Our starting design is a 94-residue minibinder that lays two helices along a largely helical target, an ESAT-6-like protein from Mycobacterium.

The target's sequence: MVVTSAENDAGGRSLQIIPERVDSLAGEIGAATAQFGNALRGVDDEVRNLLGTGWQGTPGSQFHDAFVEWHNGASKVVSGMTELVEALRTAAQSFHNADQPR

The starting binder's sequence: DEEEVIEKLEKLIERVEKEESILEKMEDLLEEMIEELEEMEEMEEESDDEIEEIIKKLIEIVEDQEEELKDFKKSSKTLLKVLKEEEAKVKENQ

Modelled complex:
């Protein structure tokens, strides 16, 4: 494949190769991730407060197990969304810096 | 103290429902993102298969979390119902 196809005489390696809608969506994903992470911390704190007020006598091994599974899954959501935003930012920088050659 | 636990559990359920709404928004945003990336791929070959693969895996993670959230919410509501029934029995015996 010829080098000219990789460089593209249209100069198509600008930020405009990633549409503004993708950039806007990435920003919204980041904001939602931050909101979810804060909410996750808030729920974690409230469950701990419930345990501190004498929850020890509450029948609820099912509740505890569901909380643990929820917390683990929520952590995966936060980590995955964070990774996605970082990947999108890296891709945008790559297009912006695609003067290449290497 | 049972009344206090009931109040805290009701507040917890409200927070869980709010997180459910955020998860639904996250899923919608991910689906929109995959549609945009697929459209870019059809027009040009520069869309990154790696990013699309990340998004598809993340959609599965979000869907799994939605199921776990439903289970957590159901367990919380079941516990709340049991506690309210016990509270009513105590008041009847006074």
């Amino acid at each position: 494949m010829v080098v000219t196809s990789a460089e593209n005489d249209a100069g198509g390696r600008s930020l405009q190769i990633i549409p503004e809608r993708v950039d806007s969506l990435a920003g919204e994903i980041g904001a939602a991730t931050a909101q979810f992470g804060n909410a996750l911390r808030g729920v974690d704190d409230e469950v701990r407060n419930l345990l501190g007020t004498g929850w020890q006598g509450t029948p609820g091994s099912q509740f505890h197990d569901a909380f643990v599974e929820w917390h683990n899954g929520a952590s995966k959501v936060v980590s995955g969304m964070t990774e996605l935003v970082e990947a999108l930012r890296t891709a945008a920088q790559s297009f912006h810096n695609a003067d290449q050659p290497r | 103290d049972e009344e206090e636990v009931i109040e805290k559990l009701e507040k917890l359920i409200e927070r869980v429902e709010k997180e459910e709404s955020i998860l639904e928004k996250m899923e919608d945003l991910l689906e929109e993102m995959i549609e945009e990336l697929e459209e870019m791929e059809e027009m040009e070959e520069e869309s990154d298969d790696e990013i699309e693969e990340i998004i598809k895996k993340l959609i599965e993670i979000v869907e799994d979390q939605e199921e776990e959230l439903k289970d957590f919410k159901k367990s919380s509501k079941t516990l709340l119902k049991v506690l309210k029934e016990e509270e009513a029995k105590v008041k009847e015996n006074q």

On the binder's first helix, Leu12, Leu23, Met26 and Met33 cover a hydrophobic strip that includes the target's Val43, Phe36, Met81 and Leu25. The binder's Arg15 and Glu36 form salt bridges with the target's Glu46 and Arg21, respectively. The second helix runs alongside, from the target's Leu88 to its Trp55. Every structure and outcome here comes from computation, not measurement.

Is glutamate in place of the binder's Gln65 better, worse or a tie? The prediction is a tie. On the second helix, both side chains rest against the target's Gly73, Ala74 and Val77 and hydrogen-bond with Trp70 and Ala74. Their similar shape probably makes the charge tolerable, and Gln65 stays.

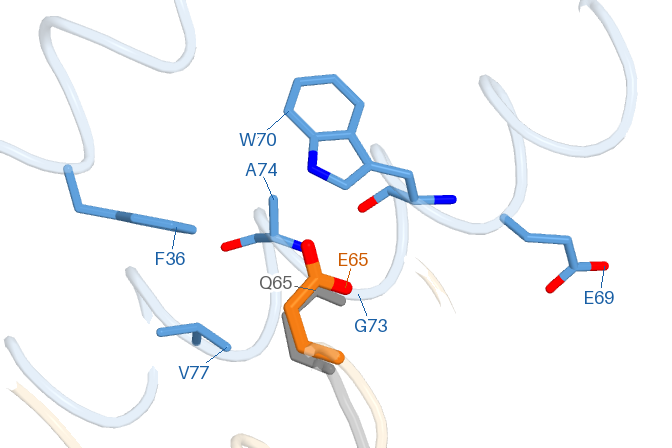
Glutamate (orange) in place of Gln65 (gray), with the target's Trp70, Gly73, Ala74 and Val77 in blue. Each close-up shows one of several predicted models, with close polar atoms joined by dashes; the text follows the consensus of the predictions, so the two can differ.

How does glutamine in place of the binder's Val5 affect the bound state? It is predicted to stabilise it. Near the start of the first helix, valine only grazes the target's Leu50 and Thr53. Glutamine hydrogen-bonds to Thr53 and lies against the target's Trp55, which the binder's Leu83 now also meets. Longer reach and a polar tip plausibly suit this edge, and Gln5 is carried forward.

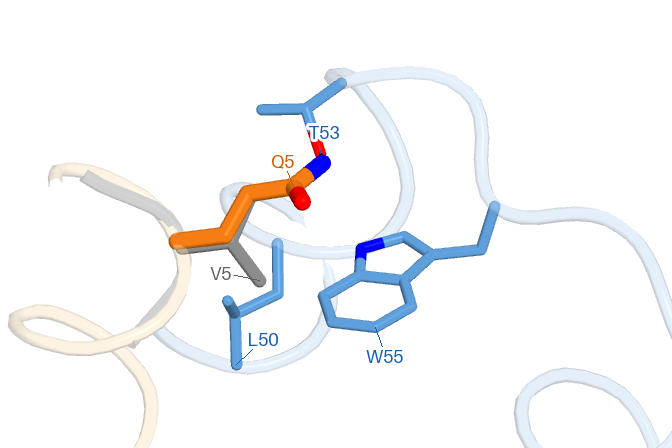
Glutamine in place of Val5, near the target's Leu50, Thr53 and Trp55.

What does arginine in place of the binder's Gln65 do to the strength of the complex? It weakens it, in the model. Arginine still touches the target's Gly73 and Val77 but gives up the backbone hydrogen bonds to Trp70 and Ala74, while the binder's Glu19 loses its own bond to Trp70. A site that accepts glutamine and glutamate may fit this long, positive side chain poorly, and it is dropped.

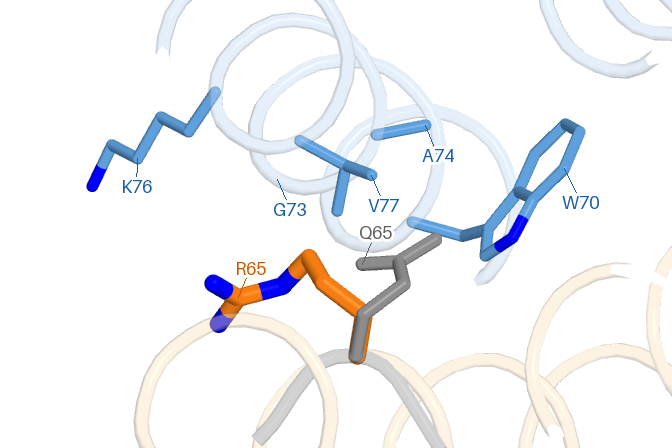
Arginine in place of Gln65, near the target's Trp70, Gly73, Ala74 and Val77.

With tryptophan in place of the binder's Met26 and phenylalanine in place of its Glu32, should we expect to keep, gain or lose binding? A loss is predicted. Midway along the first helix, Trp26 meets the same target residues as methionine, including Phe36 and Met81, so its bulk finds no new partner. Phe32 loses steady contact with the target's Leu25, and several other first-helix contacts lapse. We cannot separate the two mutations' effects, and neither is kept.

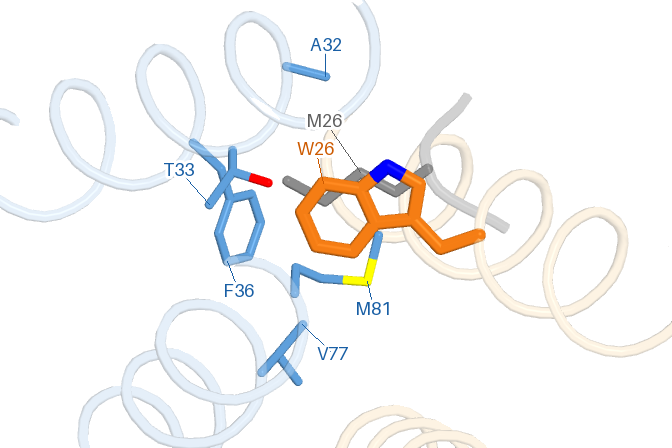
Tryptophan in place of Met26, among the target's Ala32, Thr33, Phe36, Val77 and Met81.

Is there any binding benefit from phenylalanine in place of the binder's Lys8? Neither benefit nor harm is predicted. The ring keeps the first helix touching the target's Leu50 but gives up lysine's hydrogen bond to Asn49. A greasier contact may offset the lost bond, and Lys8 remains.

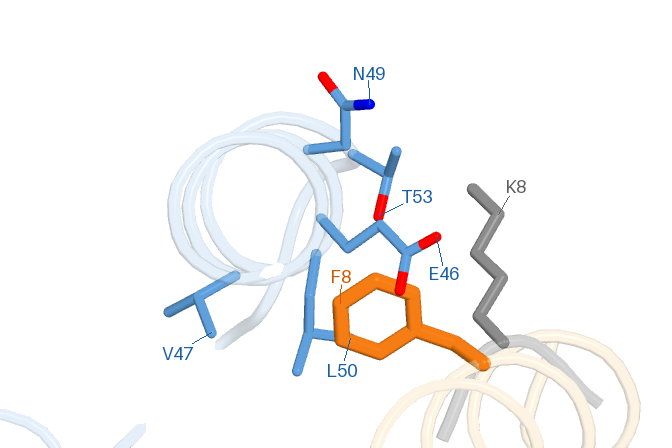
Phenylalanine in place of Lys8, beside the target's Asn49 and Leu50.

What is the verdict on phenylalanine in place of the binder's Leu83? The computed effect is neutral. Late in the second helix, either residue leans on the target's Trp55. Pairing two aromatic rings apparently offers no more than leucine does, so leucine stays.

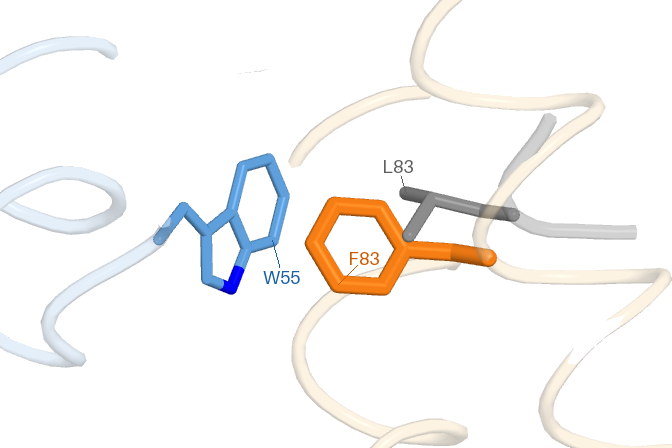
Phenylalanine in place of Leu83, beside the target's Trp55.

Would you call histidine in place of the binder's Glu19 better, worse or a tie? It is modelled as a tie. On the first helix, both residues sit against the target's Phe36, Ala39 and Trp70. Histidine exchanges a hydrogen bond to Trp70 for one to the backbone of Phe36, seemingly an even trade, and is not adopted.

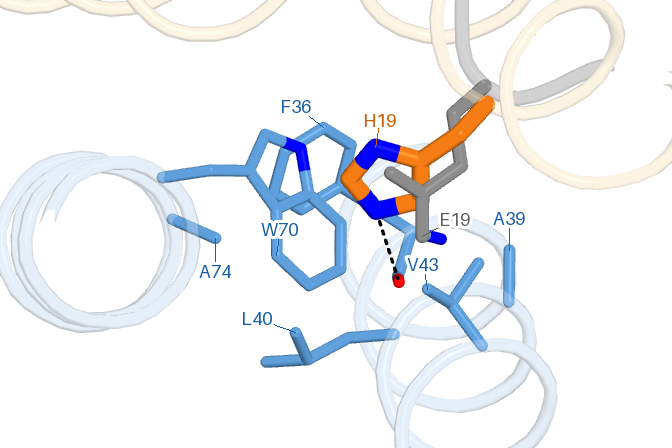
Histidine in place of Glu19, among the target's Phe36, Ala39 and Trp70.

What happens to the bound state with methionine in place of the binder's Val62 and phenylalanine in place of its Leu83? Its predicted stability is essentially unaltered. Valine only brushes the target's Val77, whereas methionine reaches from the second helix to both Val77 and Met81. Phe83 again meets the target's Trp55. Losses elsewhere, including the binder's Met26 leaving Val77, may cancel any gain, and both mutations are set aside.

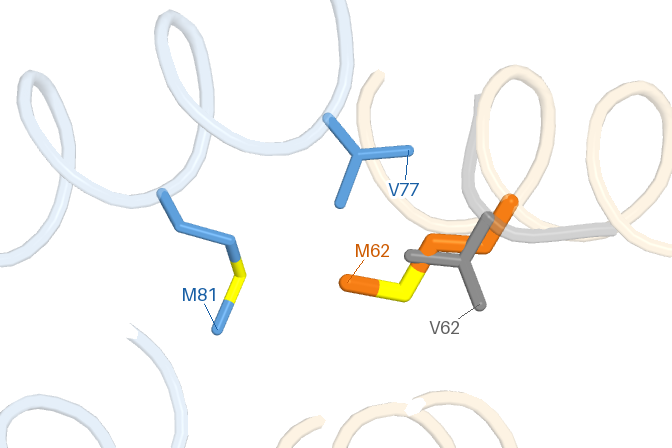
Methionine in place of Val62, near the target's Val77 and Met81.

Does serine in place of the binder's Glu32 change the strength of the complex? Nothing notable is predicted. Serine touches the target's Leu25 as glutamate does, suggesting that neither length nor charge is needed here. Glu32 stays.

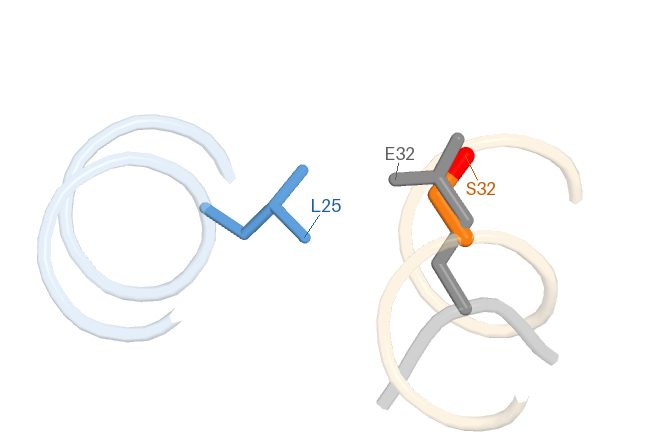
Serine in place of Glu32, beside the target's Leu25.

Would methionine in place of the binder's Glu32 keep, gain or lose binding? It is expected to keep it. A flexible hydrophobic chain seems a natural partner for the target's Leu25, but it finds no further contact, and the best design so far is unchanged.

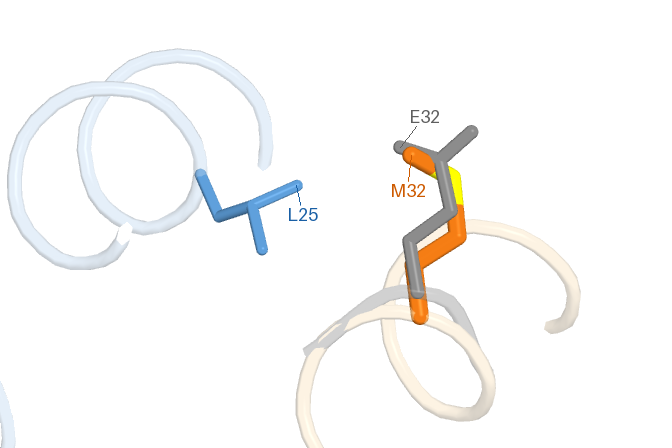
Methionine in place of Glu32, beside the target's Leu25.

Does binding benefit from leucine in place of the binder's Glu32? The model shows no benefit and no harm. The target's Leu25 is again the only partner, and glutamate is retained. With charged, small and hydrophobic residues faring alike, this position probably contributes little.

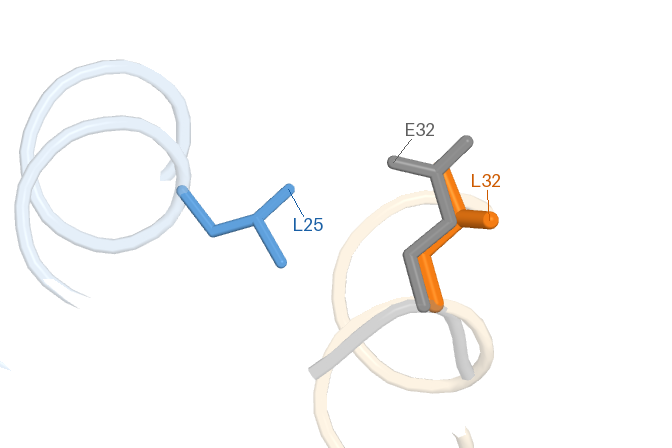
Leucine in place of Glu32, beside the target's Leu25.

How should we judge phenylalanine in place of the binder's Glu19? It is predicted to be beneficial. The ring gives up the hydrogen bond to the target's Trp70, but keeps contact with Phe36, Ala39 and Trp70 and adds Leu40. Since histidine only tied, the likely lesson is that this greasy patch prefers a nonpolar ring to a polar one or a charge. Phe19 joins Gln5 in the best design so far.

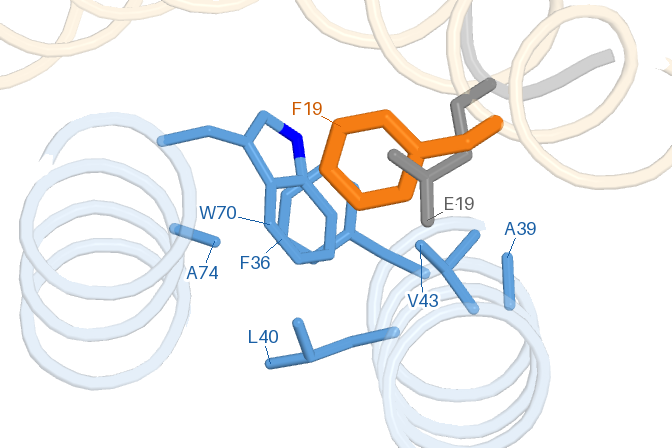
Phenylalanine in place of Glu19, among the target's Phe36, Ala39, Leu40 and Trp70.

Does leucine in place of the binder's Ile55 come out better, worse or tied? It ties in the prediction. Both isomers reach from the second helix to the target's Leu84, which seems indifferent to where the chain branches. Ile55 remains.

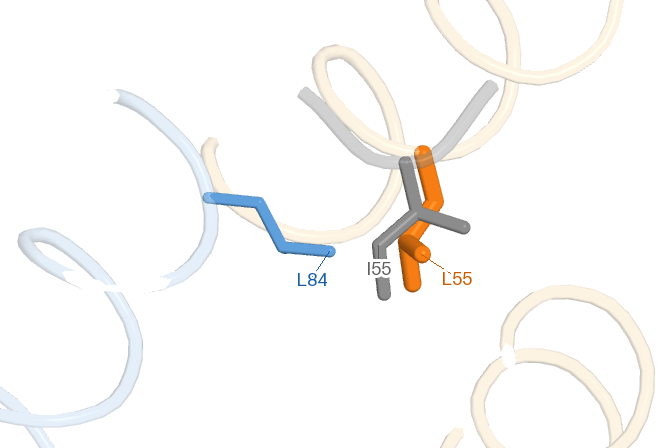
Leucine in place of Ile55, beside the target's Leu84.

How would you describe the bound state with phenylalanine in place of the binder's Ile22? It is computed to be about as stable as before. The ring adds the target's Ala39 to existing contacts with Gln35 and Phe36, but earlier on the same helix the binder's Gln5, Lys8 and Lys11 each lose a contact. These changes may balance, and Ile22 stays.

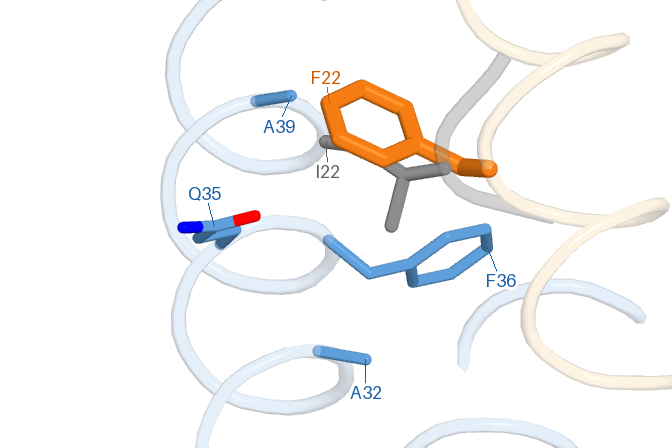
Phenylalanine in place of Ile22, near the target's Gln35, Phe36 and Ala39.

What becomes of the strength of the complex with valine in place of the binder's Leu79? No notable change is predicted. Though shorter, valine still reaches the target's Trp55, Pro59 and Phe63 from the second helix, which probably explains the tolerance. Leucine is retained.

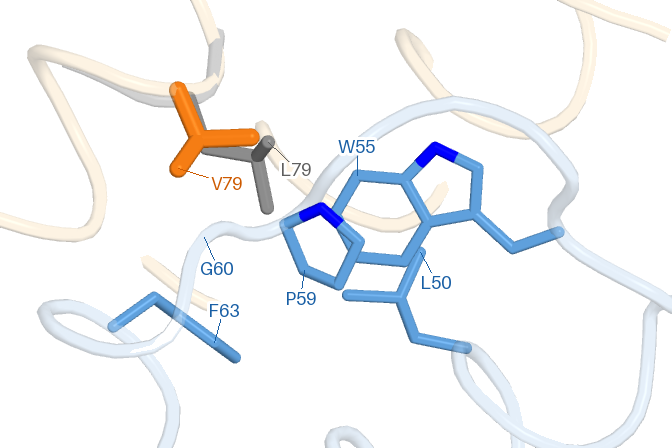
Valine in place of Leu79, near the target's Trp55, Pro59 and Phe63.

Is binding likely to be kept, gained or lost with histidine in place of the binder's Lys8? It is kept, the model says. Histidine preserves contact with the target's Asn49 and Leu50 and adds a hydrogen bond to Glu46. That bond brings no evident advantage, perhaps because water competes for it, and lysine stays.

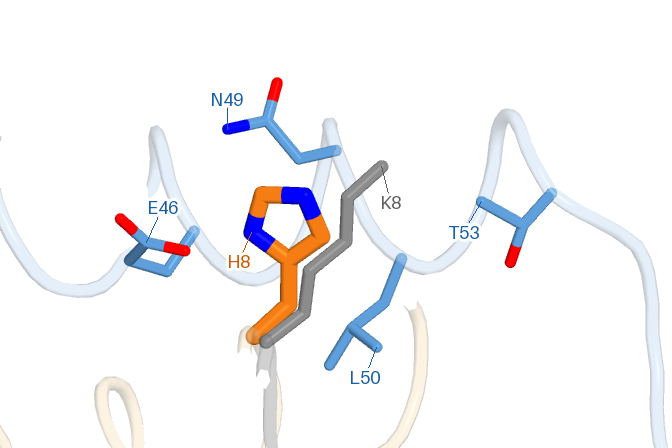
Histidine in place of Lys8, near the target's Glu46, Asn49 and Leu50.

Is there a binding benefit from methionine in place of the binder's Glu44 together with asparagine in place of its Ser75? Yes, a predicted one. On the first helix, Glu44 has no steady partner, and methionine merely skims the target's Leu15. On the second, serine lightly touches the target's Gln62, Phe63 and Ala66, whereas asparagine lies against Glu69 and Trp70 and hydrogen-bonds to the Glu69 backbone.

The pose also shifts in this trial, moving the second helix roughly two turns along the target. The binder's Ile51, Ile54 and Ile55 now gather on the target's Phe95, while on the first helix Gln5 loses its hydrogen bond to the target's Thr53. The gain may come from this wider rearrangement, and neither mutation can be credited alone. Both are kept.

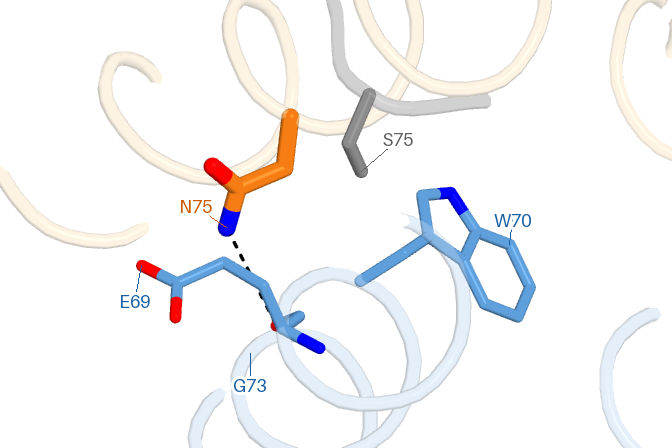
Asparagine in place of Ser75, with the old binder laid onto the new pose, near the target's Glu69, Trp70 and Gly73.

The best design overall carries Gln5, Phe19, Met44 and Asn75. It is predicted to be far better than the start, and its interface is modelled with confidence.

Its sequence: DEEEQIEKLEKLIERVEKFESILEKMEDLLEEMIEELEEMEEMMEESDDEIEEIIKKLIEIVEDQEEELKDFKKNSKTLLKVLKEEEAKVKENQ

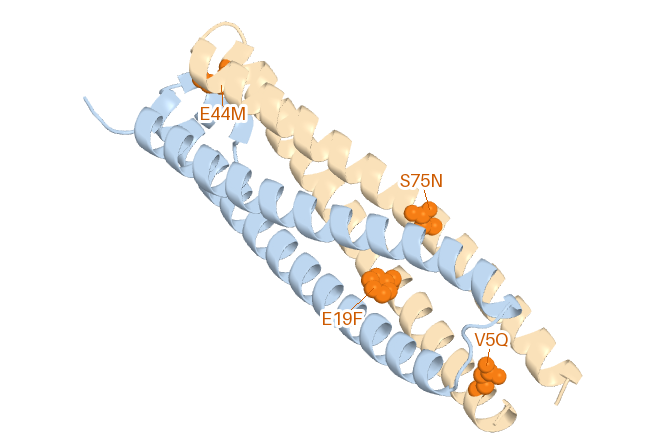
The whole final complex, with the target pale blue, the binder pale orange and the side chains that differ from the start as orange spheres.

What, then, does this target want from a binder? The predictions favour a long hydrophobic face. On the first helix, Leu12, Met26 and Met33 supply nonpolar chains, and Phe19 sets a nonpolar ring against the target's Phe36, Leu40 and Trp70. On the second, aliphatic residues at 51, 54, 55 and 58 cover the target's Phe95, while the binder's Phe72 and Leu79 flank Trp70. Polar residues complete the face: Gln5 against the target's Trp55, Asn75 (tested only with Met44) against its Glu69, and Arg15 and Glu36 opposite its Glu46 and Arg21.

The predictions offer little reward for the single mutations tried at binder positions 8, 22, 32, 55, 79 and 83, though all of those precede the shift in pose. With the same caveat, they argue against arginine at 65 and against pairing tryptophan at 26 with phenylalanine at 32, where larger side chains find no new partners.